Q: What is the target, and where is its site?

A: It is a polymerase beta nucleotidyltransferase domain-containing protein from Gammaproteobacteria, possibly just one domain of it. The site is a mostly helical surface toward the C-terminal end, approached by a 65-residue minibinder with two helices. Structures and outcomes here are all model predictions, not experimental findings.

Q: These are the sequences.

Target: MVSSELLIQKIRQLIPEAKLIYLFGPQADGSATASSDIDIAVLLDKKMDPVARFDLEQTLAIELNQDVDLVDLLMASTVLQNQVIINGELLFGSENEQTKFEMQIMSIYQHLNEERADILQHFIQQGRPIDPKLI

Starting binder: DLSESFEELLEFMEEEFEFFLEMFLKYYEKAKKSGDEAGMEKLINEFESFVDTNQKQFDFLLENQ

In silico complex, binder last:
Amino acid sequence: MVSSELLIQKIRQLIPEAKLIYLFGPQADGSATASSDIDIAVLLDKKMDPVARFDLEQTLAIELNQDVDLVDLLMASTVLQNQVIINGELLFGSENEQTKFEMQIMSIYQHLNEERADILQHFIQQGRPIDPKLI
Amino acid sequence: DLSESFEELLEFMEEEFEFFLEMFLKYYEKAKKSGDEAGMEKLINEFESFVDTNQKQFDFLLENQ
Repeated sequence: MVSSELLIQKIRQLIPEAKLIYLFGPQADGSATASSDIDIAVLLDKKMDPVARFDLEQTLAIELNQDVDLVDLLMASTVLQNQVIINGELLFGSENEQTKFEMQIMSIYQHLNEERADILQHFIQQGRPIDPKLI
Repeated sequence: DLSESFEELLEFMEEEFEFFLEMFLKYYEKAKKSGDEAGMEKLINEFESFVDTNQKQFDFLLENQ
């Protein structure tokens, strides 16, 4: 089992620009074993280069002696963002940065909800059958 | 198959609603504890708008499936 203190120390050494660090998956819910993957999500000011992300993931795996899944929250799907925010644990970051990020995700969902409503109204006005794949 | 696509869309919309509700409850309670009345009012307005729009979409999709 990897301690939260060691996790934070290693991640911050390798990714000092991370504003938020979440632990999610089995390590966060207490079901992890010594051989379980470590699921880490980070928020930066800009998207991480995919090659750099992979290299950092491998470096962390070596230093922690466990497989690591390193998620860039700016690149993550909304489903994955939800899992991290709802089921994960914030290991590092200010309360202000956490609030800002999570409320930005709420705003994204409000916009998606409104956009979908506009698309549906368009189909109604044209008298066309609804195609759920276009929404 | 269109019936499966509608079911998947409805399930996705339900997951979006649950996420929005969870975040609303979290940040509403936080604003309440800190005495942030403006923040509470803003969150209530955003939540009511989300719920109204979401409910109308569910009703419409279920009626026209």

Changes are always to the binder, and each trial is compared with the incumbent, the best design so far. In trial 1, is p.Phe19His predicted to help or hurt?

A: It hurts badly, and the start remains the incumbent. Phe19, on the first helix, lies against the target's Asn82, Ile85, Ile86, Ile105 and Tyr109. With histidine, no reliable complex emerges. A smaller, polar ring probably suits this largely hydrophobic patch poorly.

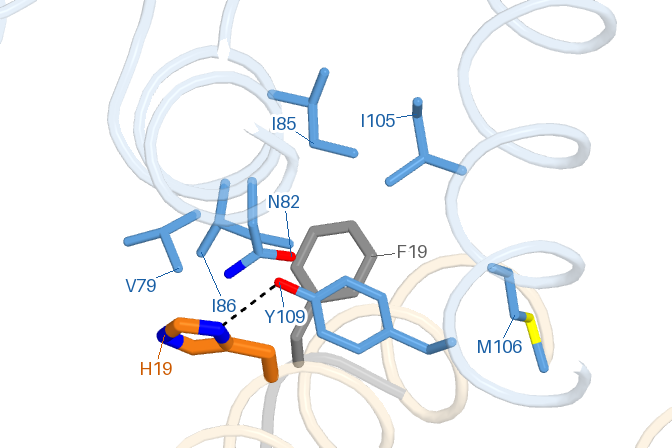
The change p.Phe19His, with the old side chain gray, the new one orange and target residues, including Ile85, Ile86, Ile105 and Tyr109, blue. These views use one predicted model apiece and draw its polar contacts as dashes; the text counts only contacts that most of the models share.

Q: Would you expect p.Glu16Gln + p.Glu22Met, trial 2, to help the binder engage the target?

A: Yes, it should help, and it becomes the incumbent. Gln16 still rests on the target's Tyr109, but hydrogen-bonds to Arg116 where glutamate formed a salt bridge. Met22 keeps the contact with the target's Ile86, plausibly a better partner for a nonpolar chain than an acid. Either change could be responsible.

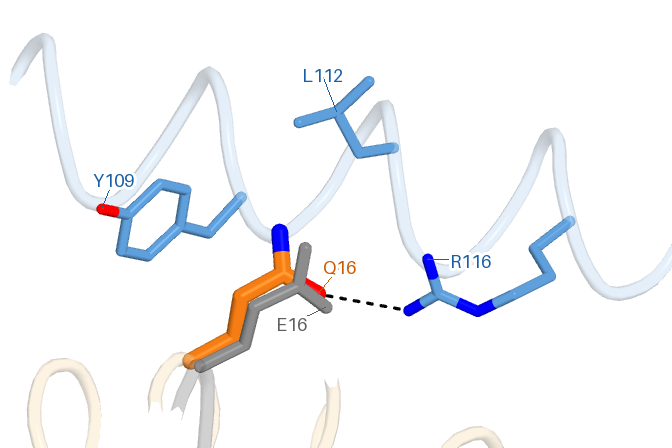
The change p.Glu16Gln beside the target's Tyr109, Leu112 and Arg116.

Q: In trial 3, does p.Phe20Trp + p.Met22Arg + p.Lys30Leu improve predicted binding, or is it a liability?

A: Neither; it's about neutral, so the incumbent stays. Trp20 keeps phenylalanine's contact with the target's Met106 and adds a hydrogen bond to its backbone. Arg22 still leans on Ile86. Leu30 gives up lysine's salt bridge to the target's Glu95 and hydrogen bond to Thr99. Gains and losses may cancel.

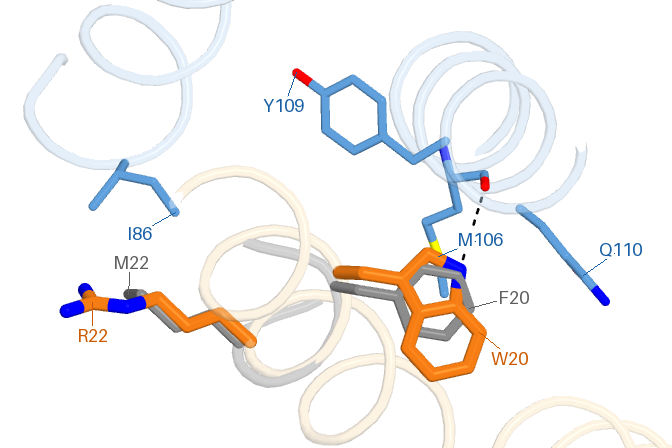
The changes p.Phe20Trp + p.Met22Arg with the target's Ile86, Met106, Tyr109 and Gln110.

Q: Is trial 4, p.Phe50Leu + p.Asn54His, predicted to help or hurt?

A: It hurts greatly and is discarded. On the second helix, Phe50 covers the target's Tyr109, Gln110 and Asn113, while Asn54 only grazes Asn113. The variant has no dependable placement. Losing the broad aromatic face is a plausible cause, though histidine could also crowd the interface.

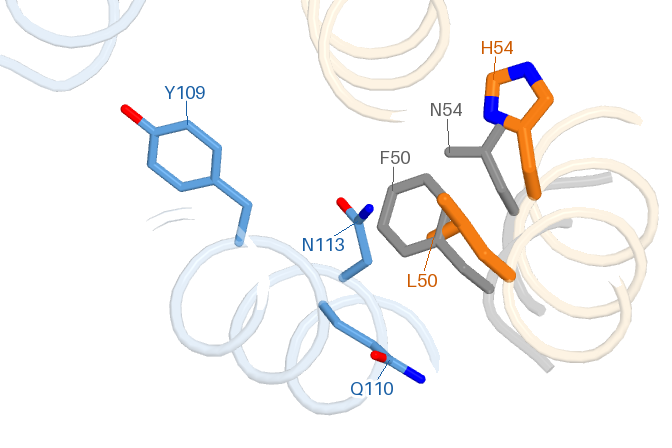
The changes p.Phe50Leu + p.Asn54His near the target's Tyr109, Gln110 and Asn113.

Q: Would you expect trial 5, p.Phe19Ala + p.Lys26His + p.Phe60Leu, to help engagement?

A: No, it should hinder engagement severely, and it is dropped. Alanine removes the ring from Phe19's hydrophobic patch, Lys26 no longer offers a firm positive charge to the target's Glu102 once it is histidine, and leucine replaces the ring lying on Leu120, Ile124 and Ile130. No convincing complex is predicted. Trial 1 makes position 19 a suspect, but it is not isolated here.

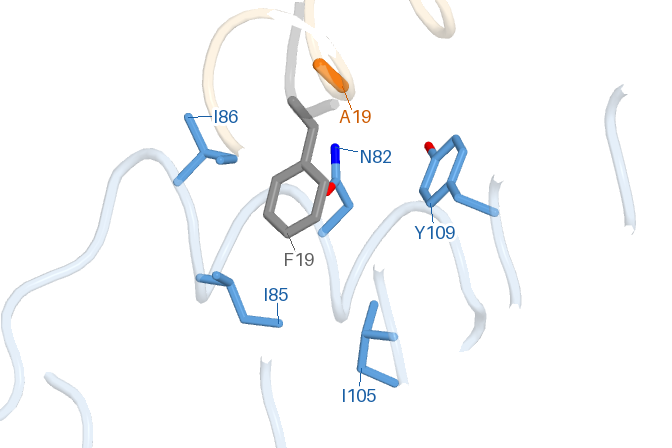
The change p.Phe19Ala among the target's Asn82, Ile85, Ile86, Ile105 and Tyr109.

Q: Does trial 6, p.Phe12Ala + p.Tyr27Trp + p.Leu61Asn, improve modelled binding, or is it a liability?

A: It's a major liability and is not kept. In the incumbent, Phe12 brushes the target's Thr78, Tyr27 lies on Thr99, Glu102 and Met103 and hydrogen-bonds to Glu102, and Leu61 meets Leu120. The variant's position is uncertain. Tryptophan may be too bulky, asparagine too polar, or alanine too small to support the binder's fold.

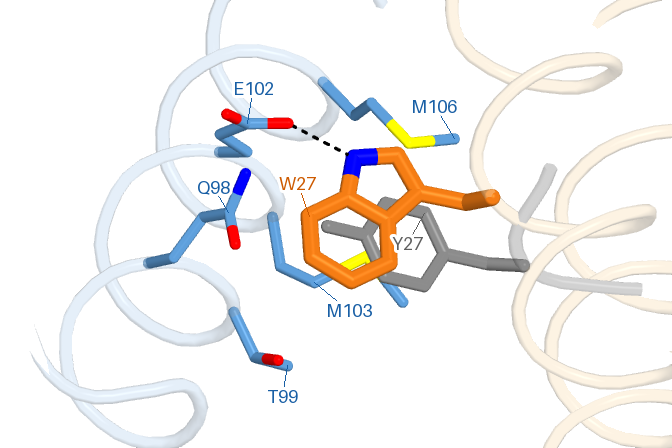
The change p.Tyr27Trp near the target's Thr99, Glu102, Met103 and Met106.

Q: Is p.Phe20Tyr + p.Glu46Leu + p.Asn54Lys, trial 7, predicted to help or hurt?

A: It hurts heavily, leaving the incumbent in place. Phe20 sits on the target's Met106, while Glu46 and Asn54 just skim Gln110 and Asn113, respectively. No trustworthy arrangement emerges, and those modest contacts don't explain why. Burying a hydroxyl or a lysine charge could be costly.

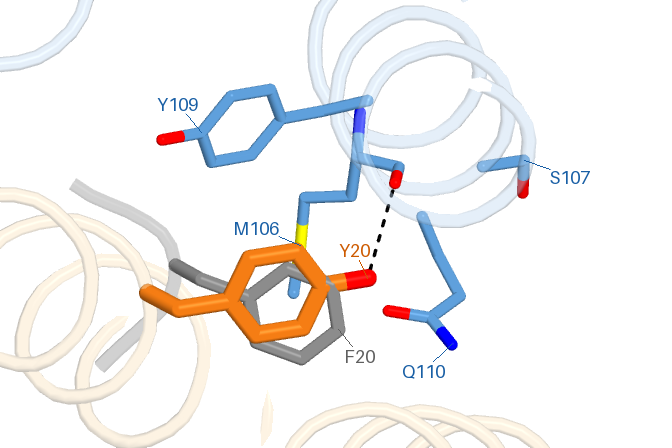
The change p.Phe20Tyr beside the target's Met106, Ser107, Tyr109 and Gln110.

Q: Would you expect p.Lys26Glu + p.Gln57Arg to help engagement in trial 8?

A: No, it should hinder it greatly, and it is set aside. Lys26 pairs with the target's Glu102. Gln57 hydrogen-bonds to Asn113 and Arg116 and nestles against Ala117 and Leu120. The variant finds no reliable fit, perhaps because both changes bring like charges together: acid beside Glu102, arginine beside Arg116.

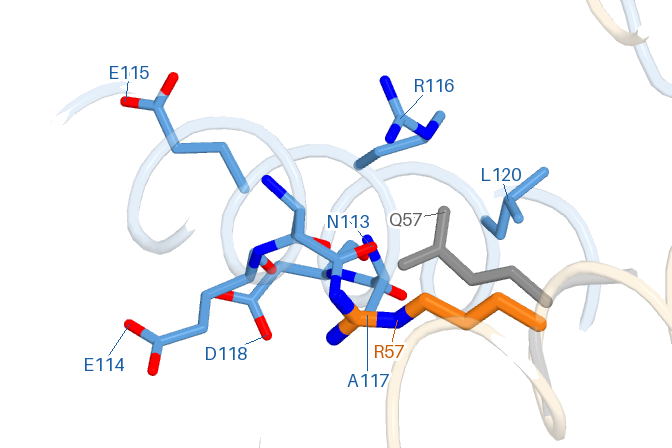
The change p.Gln57Arg, with the variant laid onto the earlier design's pose, near the target's Asn113, Arg116, Ala117 and Leu120.

Q: Does p.Glu46Arg, trial 9, improve predicted binding, or is it a liability?

A: It improves predicted binding and becomes the incumbent. Glutamate at this second-helix position hardly reaches the target's Gln110, whereas arginine hydrogen-bonds to both Ser107 and Gln110. Its length and hydrogen-bond donors seem to suit this polar spot, even though the binder's Ser49 loses its own bond to Gln110.

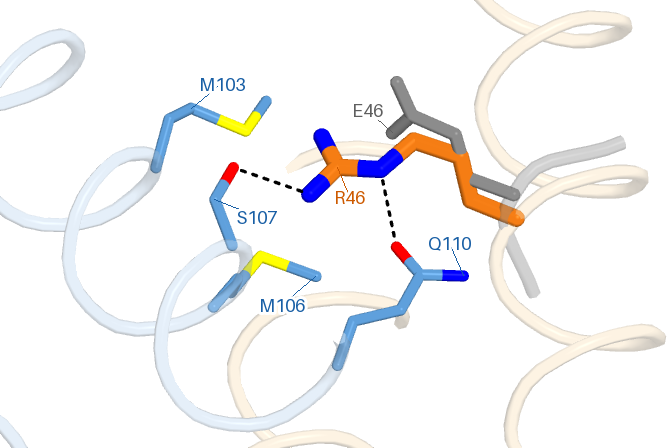
The change p.Glu46Arg with the target's Met103, Met106, Ser107 and Gln110.

Q: In trial 10, is p.Gln57Trp predicted to help or hurt?

A: It hurts sharply and is not carried forward. Tryptophan reaches the target's Leu120, Ile130 and Ile135, but forfeits glutamine's hydrogen bonds to Asn113 and Arg116. The binder's Arg46 also loses its bonds to Gln110, while Ser49 regains one. Extra hydrophobic contact apparently cannot replace a well-placed amide.

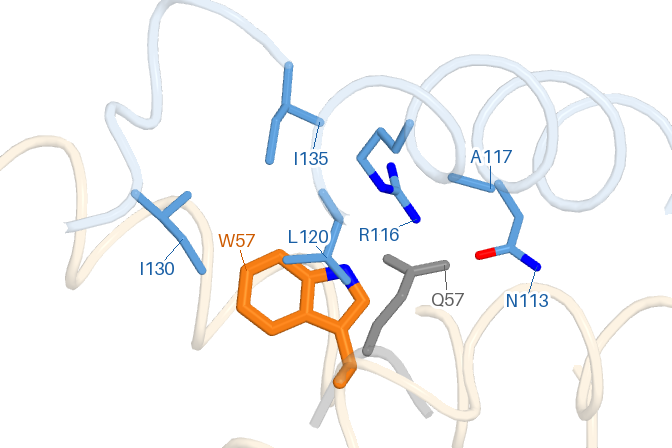
The change p.Gln57Trp among the target's Asn113, Arg116, Leu120, Ile130 and Ile135.

Q: Would you expect trial 11, p.Met13Leu + p.Gln16Asp, to help engagement?

A: No, it should hinder engagement, so the incumbent holds. Leu13 touches the target's Arg116 as methionine does, and Asp16 stays on Tyr109 while forming a salt bridge with Arg116. Elsewhere contacts shuffle, with Phe19 leaving the target's Ile85 and Arg46 losing a bond to Gln110. The local contacts alone don't explain the decline.

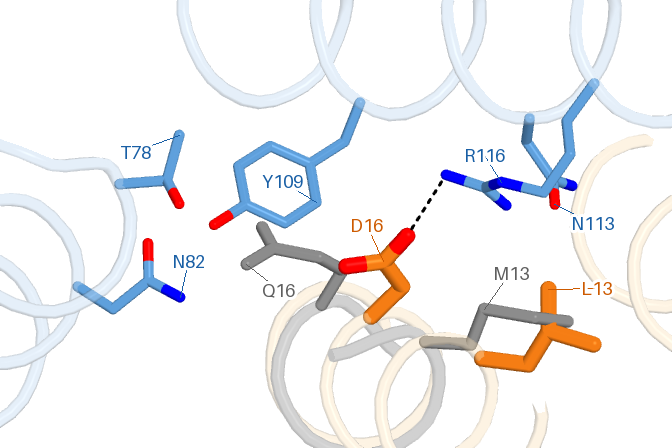
The changes p.Met13Leu + p.Gln16Asp near the target's Tyr109, Asn113 and Arg116.

Q: Does trial 12, p.Met23Leu + p.Glu48Lys + p.Phe60Leu, improve modelled binding, or is it a liability?

A: It improves modelled binding and is the new incumbent. Leu23 keeps the target's Glu102 and Met106 but lets go of Ile85. Leu60 keeps Ile124 but leaves Leu120 and Ile130, and the binder's Asn64 now meets Ile124 too. Position 48 has no lasting target contact either way. These contacts give no clear reason for the gain, though leucine's helix preference might contribute. Leu60 now looks a less likely culprit in trial 5.

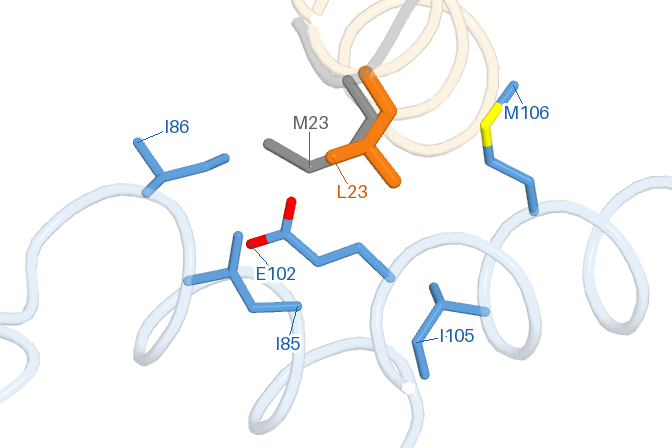
The change p.Met23Leu beside the target's Ile85, Glu102, Ile105 and Met106.

Q: Is p.Met22Lys + p.Tyr27Leu + p.Lys56Phe, trial 13, predicted to help or hurt?

A: It helps and takes over as incumbent. Lys22 still rests on the target's Ile86. Leu27 gives up tyrosine's Thr99 contact and hydrogen bond to Glu102, but lies on Glu102, Met103 and Met106. Phe56 covers Ala117 and Gln121, where lysine merely grazes Gln121. Better nonpolar packing may outweigh the lost polar links, including Lys30's salt bridge to Glu95, but no single change can take the credit.

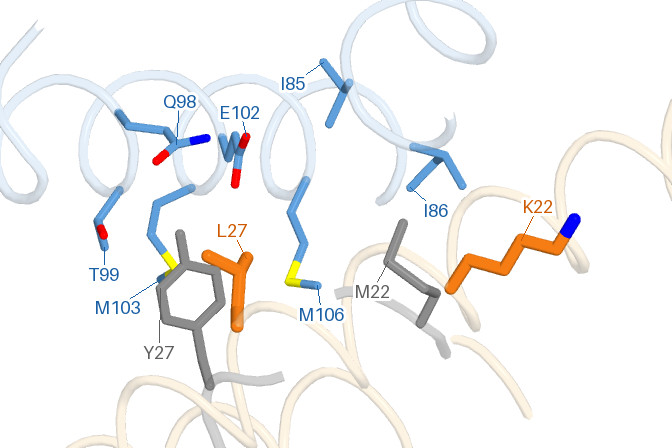
The changes p.Met22Lys + p.Tyr27Leu with the target's Ile86, Glu102, Met103 and Met106.

Q: Would you expect p.Phe6Glu + p.Gln16Asp to help engagement in trial 14?

A: No, it should hinder it greatly, and it is rejected. Phe6, early in the first helix, rests on the target's Pro132. Glutamate loses that contact, and the binder's Leu9 shifts from Pro132 to Leu120. Asp16 trades glutamine's hydrogen bond to Arg116 for a salt bridge. Losing the nonpolar cover on the proline may loosen this end.

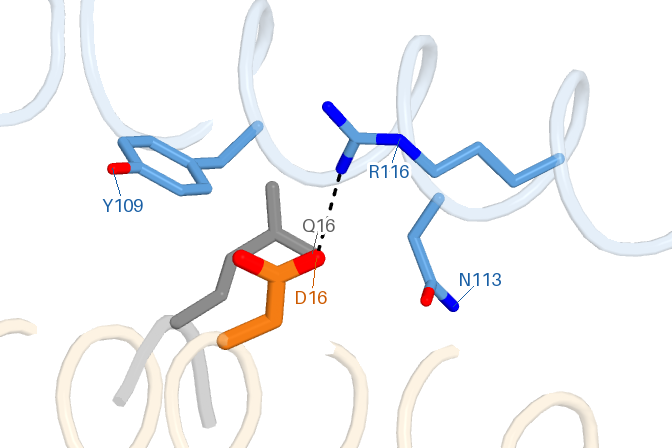
The change p.Gln16Asp near the target's Tyr109, Asn113 and Arg116.

Q: Does p.Leu23Ile + p.Thr53Leu, trial 15, improve predicted binding, or is it a liability?

A: Neither; it's roughly neutral, and the incumbent stays. Ile23 keeps the target's Ile105 and Met106 and swaps Glu102 for Asn82. Leu53 adds Ala117 to threonine's contacts with Asn113 and Glu114, but the binder's Phe56 loses Ala117. Packing seems redistributed rather than improved.

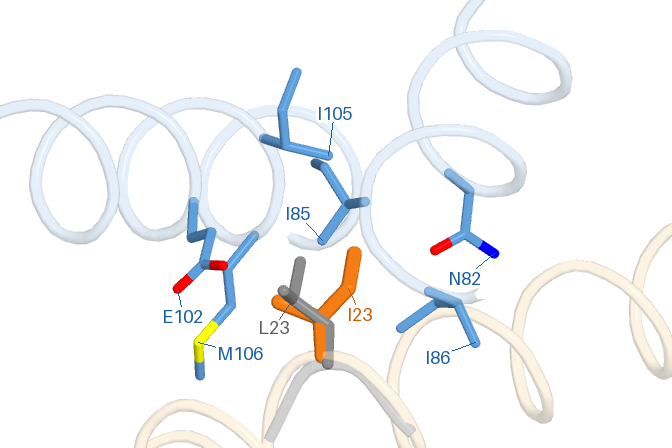
The change p.Leu23Ile among the target's Asn82, Glu102, Ile105 and Met106.

Q: Is p.Gln16Asp alone, trial 16, predicted to help or hurt?

A: It hurts and is not adopted. Aspartate keeps the target's Tyr109 and again replaces the hydrogen bond to Arg116 with a salt bridge. Charge pairing may not repay the cost of stripping water from an acid, which would also fit glutamate's replacement in trial 2. Trial 14's larger drop suggests that Glu6 does additional harm.

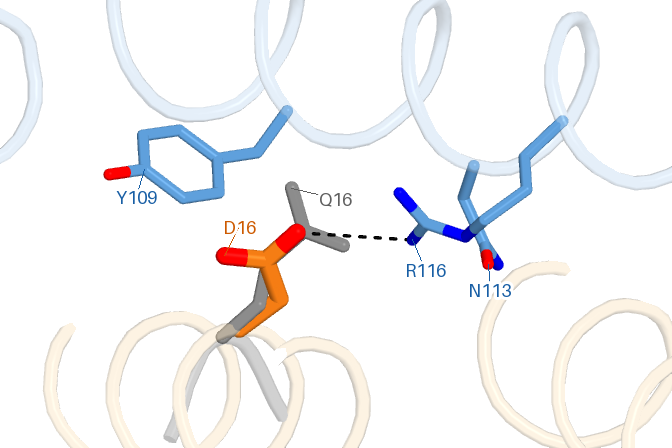
The change p.Gln16Asp with the target's Tyr109, Asn113 and Arg116.

Q: Which design is best overall?

A: The one from trial 13, predicted to be far better than the start, with a confidently modelled interface. It carries p.Glu16Gln + p.Glu22Lys + p.Met23Leu + p.Tyr27Leu + p.Glu46Arg + p.Glu48Lys + p.Lys56Phe + p.Phe60Leu.

Final binder: DLSESFEELLEFMEEQFEFFLKLFLKLYEKAKKSGDEAGMEKLINRFKSFVDTNQFQFDLLLENQ

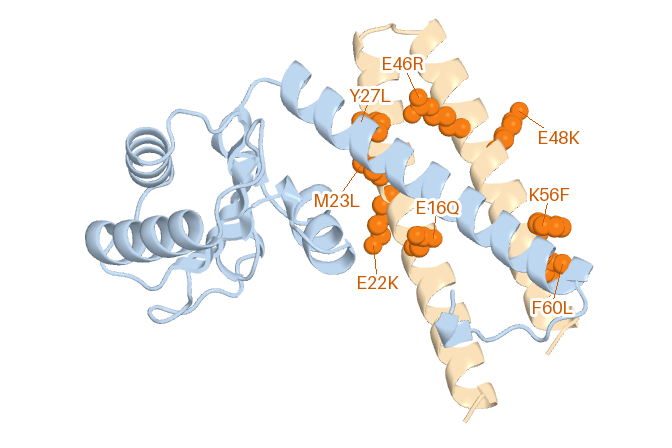
The whole final complex, with the target pale blue, the binder pale orange and side chains that differ from the start as orange spheres.

Q: What does this target want from a binder?

A: Single changes give the firmest guidance. The predictions favor phenylalanine at binder position 19 against the target's Ile86, Ile105 and Tyr109, glutamine at 57 bonding to Asn113 and Arg116, arginine at 46 reaching Ser107, and neutral glutamine at 16 beside Arg116.

More tentatively, from combined changes, they favor aromatic rings at binder positions 6, 20, 50 and 56, over the target's Pro132, Met106, Asn113 and Ala117, respectively. They also favor leucines at 23 and 27 around Met106, leucines at 60 and 61 along Leu120, and lysine at 26 facing Glu102. Position 22 appears tolerant of several long side chains.

The predictions argue against histidine at 19, tryptophan at 57 and aspartate at 16, and probably against an acid at 6 or like charges facing Glu102 and Arg116. An added salt bridge or a bigger side chain does not by itself bring better predicted binding.